The target is a bacterial DUF190 domain-containing protein. Its site is a mostly helical surface, where alanines and larger hydrophobic residues lie between charged side chains and loops.

Target sequence: MGYRRESLGRLAVFLMPSLKLKRRGPDGIAIEDRIHRFLIGNFAGYTVETGNILGYWKDGRGEEHYGEHRLFRVAFTGKDRVAVLEAFLAAVAAEIGERSIYLETGEDAWLIYPDDGA

Starting design, a 75-residue minibinder: SNLGRPQVRRDKEGRVIAITKDEDGRIIILVTDFKRGDILIVFIEPDDNIKDDSKVTVTVTRDKDGKLVADVEIN

Structure prediction before any mutation:
């Protein structure tokens, strides 16, 4: 008897502030549910940590970011999937009033800002 | 705004419009309506007439079925 494996491609990781994931829009849908819908509709798969993590980092202005975060791990194969994810994270950051969203792609870590500072 | 940097805008209806490029230079426009919970993704292929300082105008409407439609103009 044998087995087989199937690649889900590359991975990315992003962090979302735990307390803001429960916010609901006018339609009654929480931010976390919108993230779920986006990820299952556009990516090969994802997992989310059941517990929160504590995150700490400094941004380019030297401001400290500290707090409980939910970790999302996303799998994808398409060349455009990182850019699609980045765009979505920027949109969510704008909506929930976060200055930036932490994102890991490959061996790199990024802060995704909802504006260019202009 | 121009295409040299990723950007996020809001239209007058409060929709969030994110504009970026993928690894191959394809333009990605993501329209998120957080009030109604729908999303539109538009892909625009690069060509020689599209430069980093080109202006991108995105006008979002809904068709008669209520689906998001984006009219994208690059100058």
């Amino acid at each position: 008897m044998g087995y087989r494996r199937e690649s889900l491609g590359r991975l990315a990781v992003f962090l979302m502030p735990s307390l803001k994931l429960k916010r609901r829009g006018p339609d009654g849908i929480a931010i976390e549910d919108r993230i779920h819908r986006f990820l299952i509709g556009n990516f090969a798969g994802y997992t989310v940590e059941t517990g929160n993590i504590l995150g700490y980092w400094k941004d380019g202005r030297g401001e400290e970011h500290y707090g409980e975060h939910r970790l999302f791990r996303v799998a994808f194969t398409g060349k455009d999937r990182v850019a699609v994810l980045e765009a979505f994270l920027a949109a969510v950051a704008a909506e929930i009033g976060e200055r930036s969203i932490y994102l890991e792609t490959g061996e790199d870590a990024w802060l995704i800002y909802p504006d260019d500072g202009a | 705004s121009n295409l040299g940097r990723p950007q996020v805008r809001r239209d007058k209806e409060g929709r969030v419009i994110a504009i970026t490029k993928d690894e191959d230079g394809r333009i990605i426009i993501l329209v998120t309506d957080f009030k109604r919970g729908d999303i539109l993704i538009v892909f625009i292929e690069p060509d020689d007439n599209i430069k980093d300082d080109s202006k991108v105008t995105v006008t979002v409407t809904r068709d008669k079925d209520g689906k998001l439609v984006a009219d994208v103009e690059i100058n």

The binder lays its strands across target A83, V84, A87, F88 and A91, with target K79 and D80 at one end and R34 and E95 at the other. Each mutant is compared with the parent sequence, the best design so far, and every edit is in the binder. All structures and outcomes come from computed assessments of the interface, not from measured affinities.

The first mutant, T20→S, is predicted to bind worse. In the binder's second strand, T20 rests against target A83. Serine keeps the hydroxyl but lacks a methyl group, which may cost packing here, though the model cannot place this mutant reliably.

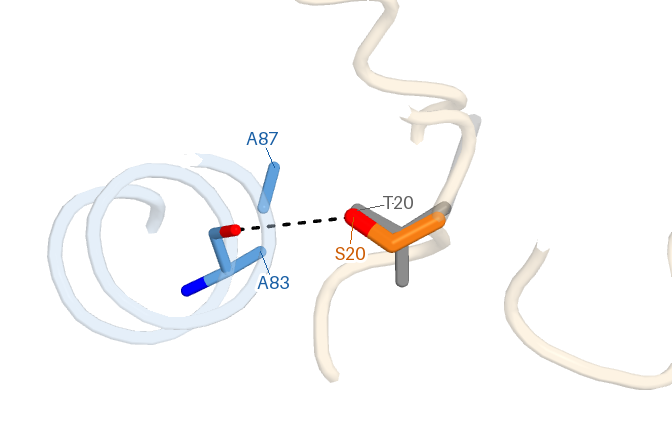
T20→S near target A83 and A87, with the old side chain gray, the new one orange and the target blue. Only one of the repeated predictions is pictured each time, with dashes for its possible hydrogen bonds; the discussion ignores those that don't recur across predictions.

Together, R5→L, R10→G, A18→I and I28→N are expected to reduce affinity sharply. In the parent, binder R5 touches target D116, and binder R10 reaches target E95 and the A94 backbone. Binder A18 and I28 cover target A87, A83 and V84. Lost charge, crowding or a polar group on a hydrophobic patch could each contribute, but no dependable pose emerges to say which.

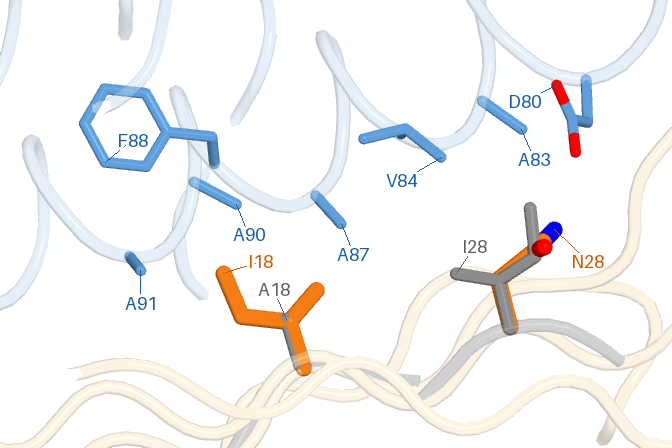
I28→N and A18→I, overlaid on the parent's pose, near target A83, V84 and A87.

R26→K, in the third strand, is a predicted gain. Lysine preserves arginine's salt bridge to target D80 and also packs against that residue, suggesting that the slimmer side chain fits more closely. This mutant becomes the parent sequence.

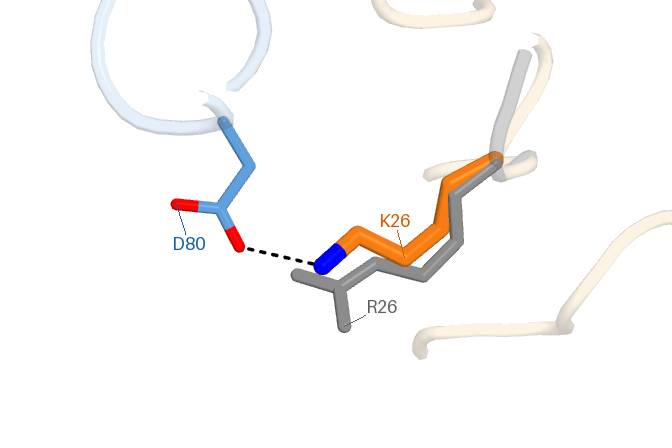
R26→K beside target D80.

The combination P6→D, T20→V, K21→R and K35→H is predicted to be very harmful. Binder T20 packs against target A83 and binder K35 against target P26, while binder K21 only grazes the target and P6 makes no lasting contact. With the mutant's pose uncertain, no single edit can be blamed.

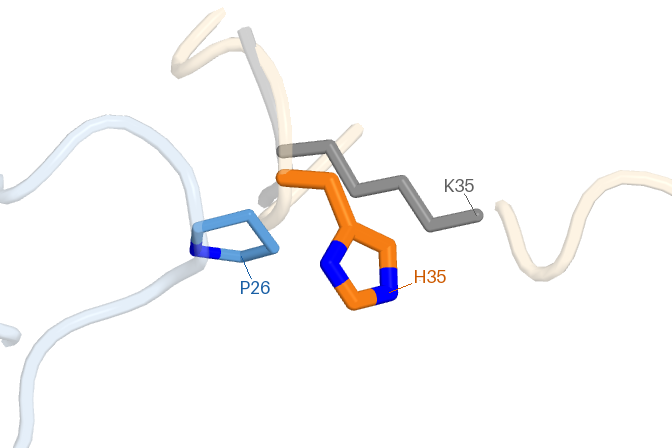
K35→H beside target P26.

R9→Q, T20→S, T32→A and N49→K together are expected to enhance affinity greatly, and all four pass into the parent sequence. Binder S20 still packs against target A83 and now forms a hydrogen bond to its backbone. Binder positions 9 and 49 have no steady contact before or after, and position 32 gives up a faint touch on target A91. The new bond is a tempting explanation, but serine alone was a predicted loss, so its value seems to depend on the surrounding sequence.

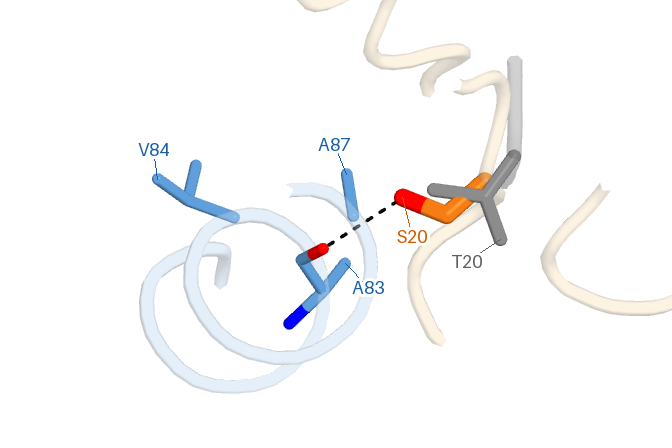
T20→S near target A83, V84 and A87.

K21→R by itself is predicted to bind far worse. The charge is unchanged, and this second-strand lysine only brushes target A83, so the contacts do not explain why the modelled pose becomes unreliable.

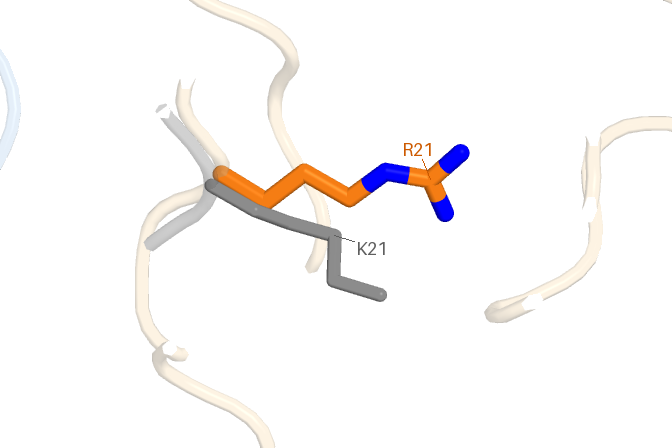
K21→R, with no target residue close enough to be drawn.

V16→L is predicted to be beneficial. Valine, in the second strand, touches only target A91, whereas the longer leucine also reaches target A94 and E95. Binder R10 loses its hydrogen bond to the A94 backbone, but the wider packing apparently outweighs that. L16 joins the parent sequence.

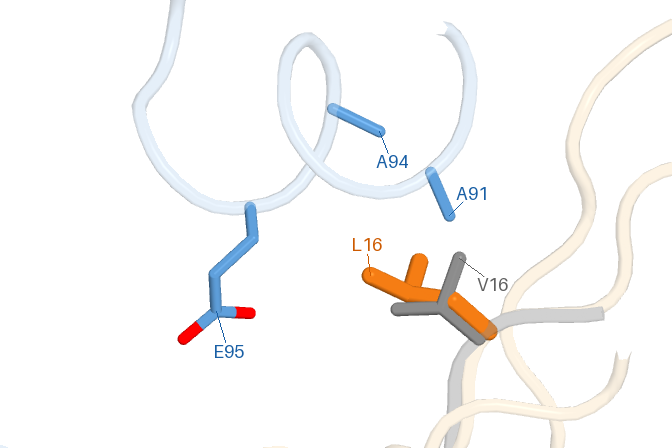
V16→L against target A91, A94 and E95.

For R5→P, Q7→Y, R10→L and S20→V, the result is a large predicted loss, with no trustworthy pose. Binder R5 and Q7 lie against the target loop holding D115 and D116. Leucine cannot keep binder R10's salt bridge to target E95, nor valine the side-chain hydrogen bond of S20, so several changes could share the blame.

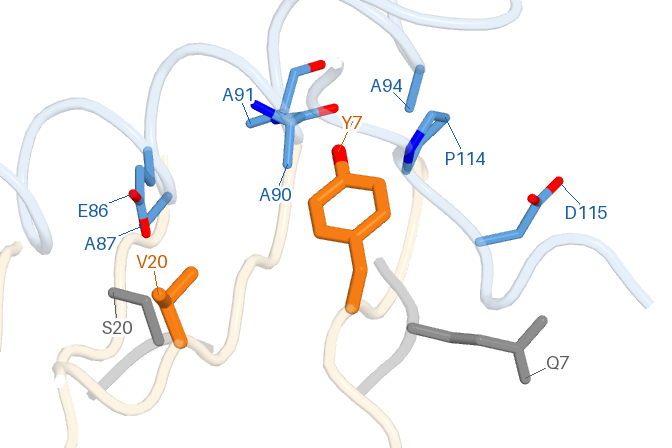
Q7→Y and S20→V, overlaid on the parent's pose, near target A87, A90, P114 and D115.

I41→T is expected to reduce affinity. This fourth-strand isoleucine lightly touches target F38, N42 and V84, and threonine holds none of those contacts. Binder L30 picks up packing on target F38, evidently too little to compensate. Even a marginal hydrophobic side chain may help complete the interface.

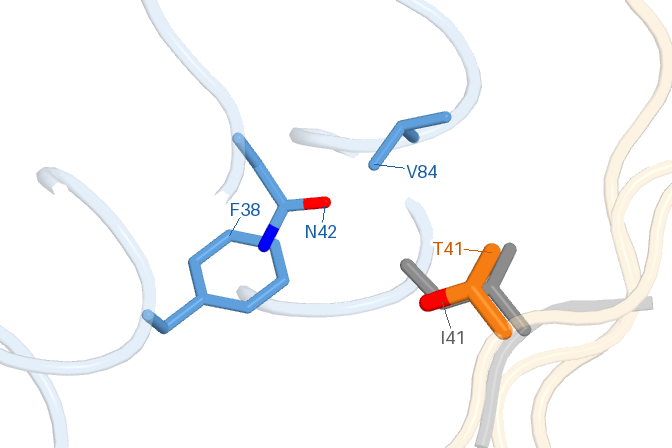
I41→T near target F38, N42 and V84.

K26→I is predicted to be strongly deleterious. An uncharged, branched side chain cannot form the salt bridge to target D80, which plausibly explains why the model no longer settles on a pose.

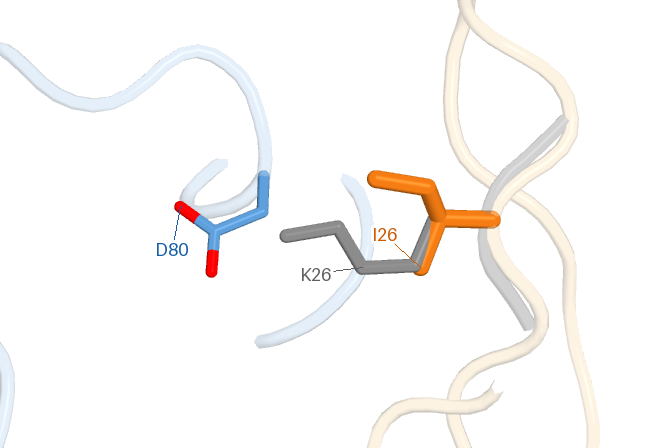
K26→I beside target D80.

A mutant carrying R10→N, S20→A, D24→Q and F34→D is predicted to bind much worse. The edits remove the groups that pair with target E95, the A83 backbone and K79. They also put an acid in place of binder F34, a loop residue whose ring packs against target R34, A91, V92 and E95. Any of these could matter, and the new arrangement is unresolved.

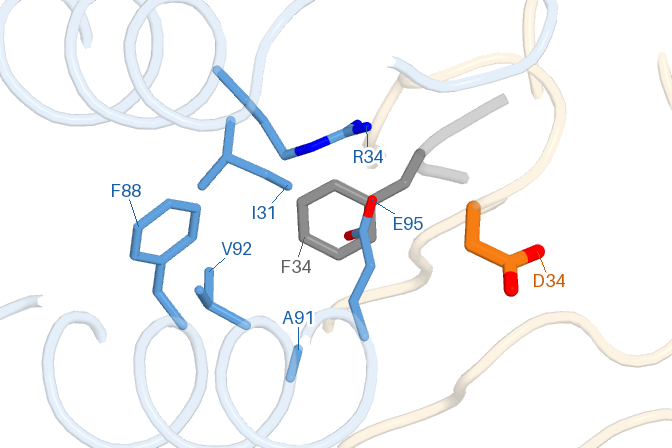
F34→D among target I31, R34, A91, V92 and E95.

The reversion K26→R is a large predicted loss and leaves the pose in doubt. Arginine paired with target D80 in the starting design, so positive charge alone seems insufficient. Lysine is favored in both backgrounds, perhaps for its shape, though the contacts do not account for the size of this drop.

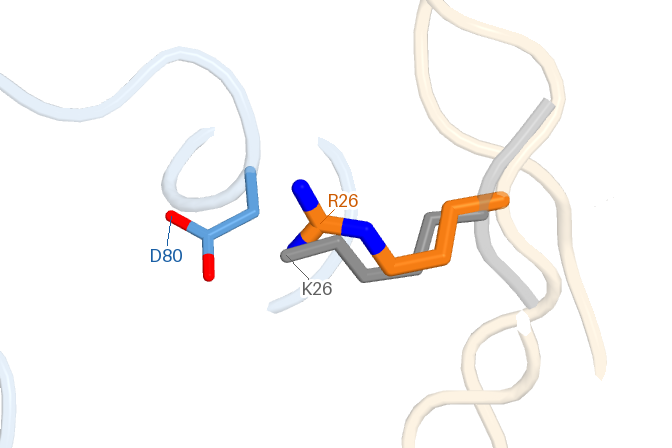
K26→R beside target D80.

R10→I is expected to reduce affinity severely. It removes the first strand's salt bridge to target E95 with no other edit involved. The mutant's pose is uncertain, but the result suggests that this acidic edge calls for a long, positive partner.

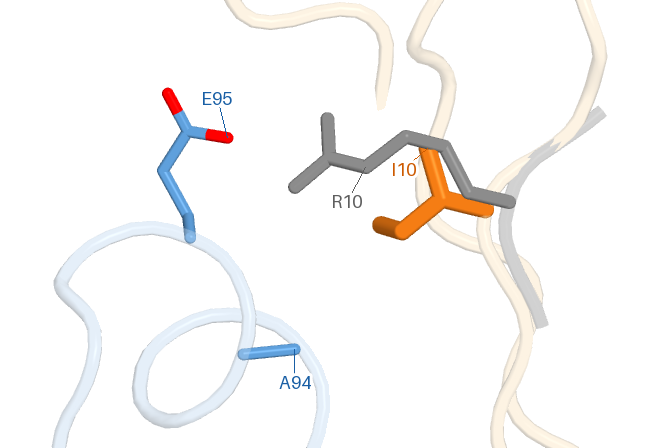
R10→I, overlaid on the parent's pose, near target A94 and E95.

Combining D24→S, A32→F, F34→K and G37→W is predicted to be highly harmful. The binder loses the acid paired with target K79 and the ring at position 34. It also gains bulk where its A32 skims target A91 and its G37 skims target D27 and R34. Crowding is possible, but there is no reliable structure to confirm it.

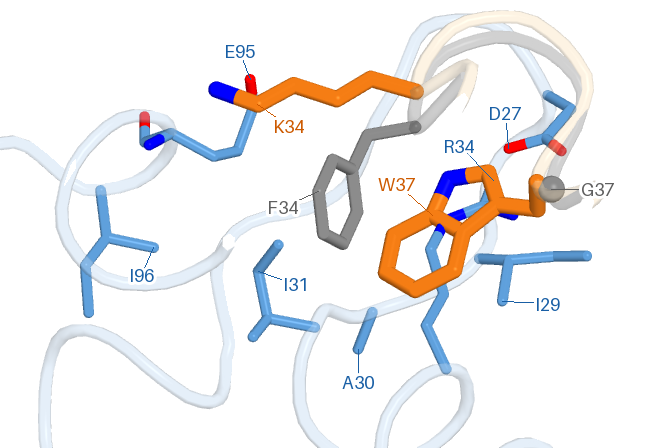
F34→K and G37→W, overlaid on the parent's pose, near target D27, I31, R34 and E95.

With R5→Q, S20→E, F34→W and K35→Q, the binder is predicted to bind far worse. Both loop edits at positions 5 and 35 remove a positive charge, beside target D116 and P26 respectively. Glutamate may be too large against target A83, and tryptophan too large for the space phenylalanine fills. Both ideas remain guesses without a settled pose.

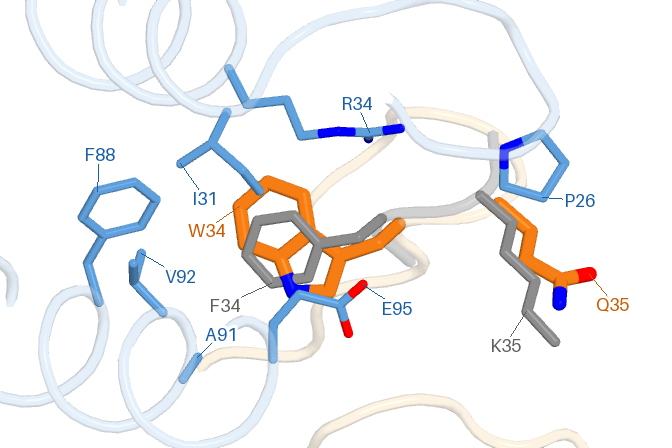
F34→W and K35→Q near target P26, R34, A91, V92 and E95.

R5→E, A18→V, I19→V and S20→A together bring a large predicted loss, and the binder cannot be placed with confidence. Binder I19 has no stable target contact. The other edits put an acid near target D116, add bulk against target A87 and remove the hydroxyl bonded to target A83, and their effects cannot be separated.

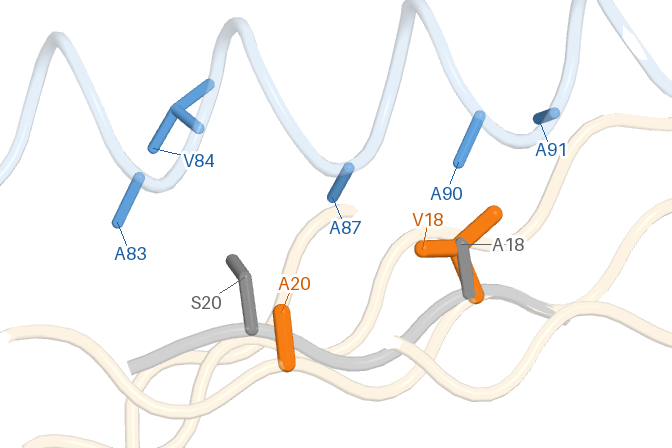
S20→A and A18→V, overlaid on the parent's pose, near target A83, A87 and A91.

The best design carries R9→Q, V16→L, T20→S, R26→K, T32→A and N49→K. It is predicted to bind far better than the start, with a confidently modelled interface.

Final sequence: SNLGRPQVQRDKEGRLIAISKDEDGKIIILVADFKRGDILIVFIEPDDKIKDDSKVTVTVTRDKDGKLVADVEIN

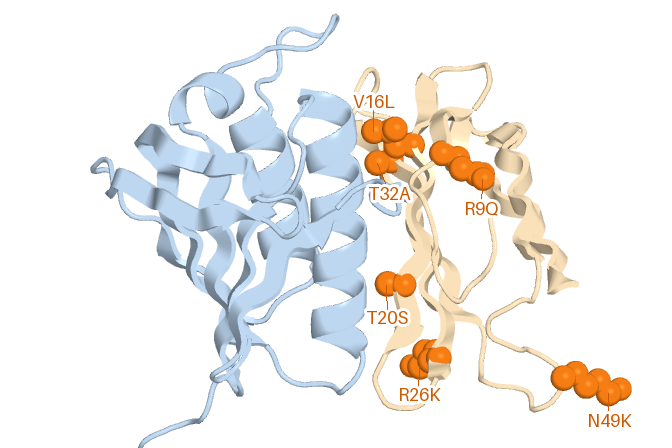
The final complex, with the target pale blue, the binder pale orange and side chains that differ from the start as orange spheres.

The predictions favor a hydrophobic strand face with matched charges at its edges. Single edits give the clearest support for binder K26 against target D80, binder R10 against target E95, binder L16 over target A91 and A94, and binder I41 near target F38. They argue against arginine or isoleucine at position 26, isoleucine at 10, threonine at 41 and, for unclear reasons, arginine at 21.

The modelled interface also rests on binder V8, I28, L30, F34, I39 and F43 for hydrophobic packing, and on binder D24 for its salt bridge to target K79. Small binder residues, A18 and S20, sit against target A87 and A83, with serine favored only alongside its companion edits. Extra bulk at binder positions 18 and 20, a polar residue at 28 and replacements for F34 appear only in combinations predicted to bind far worse, so they are best avoided, although none was tested alone.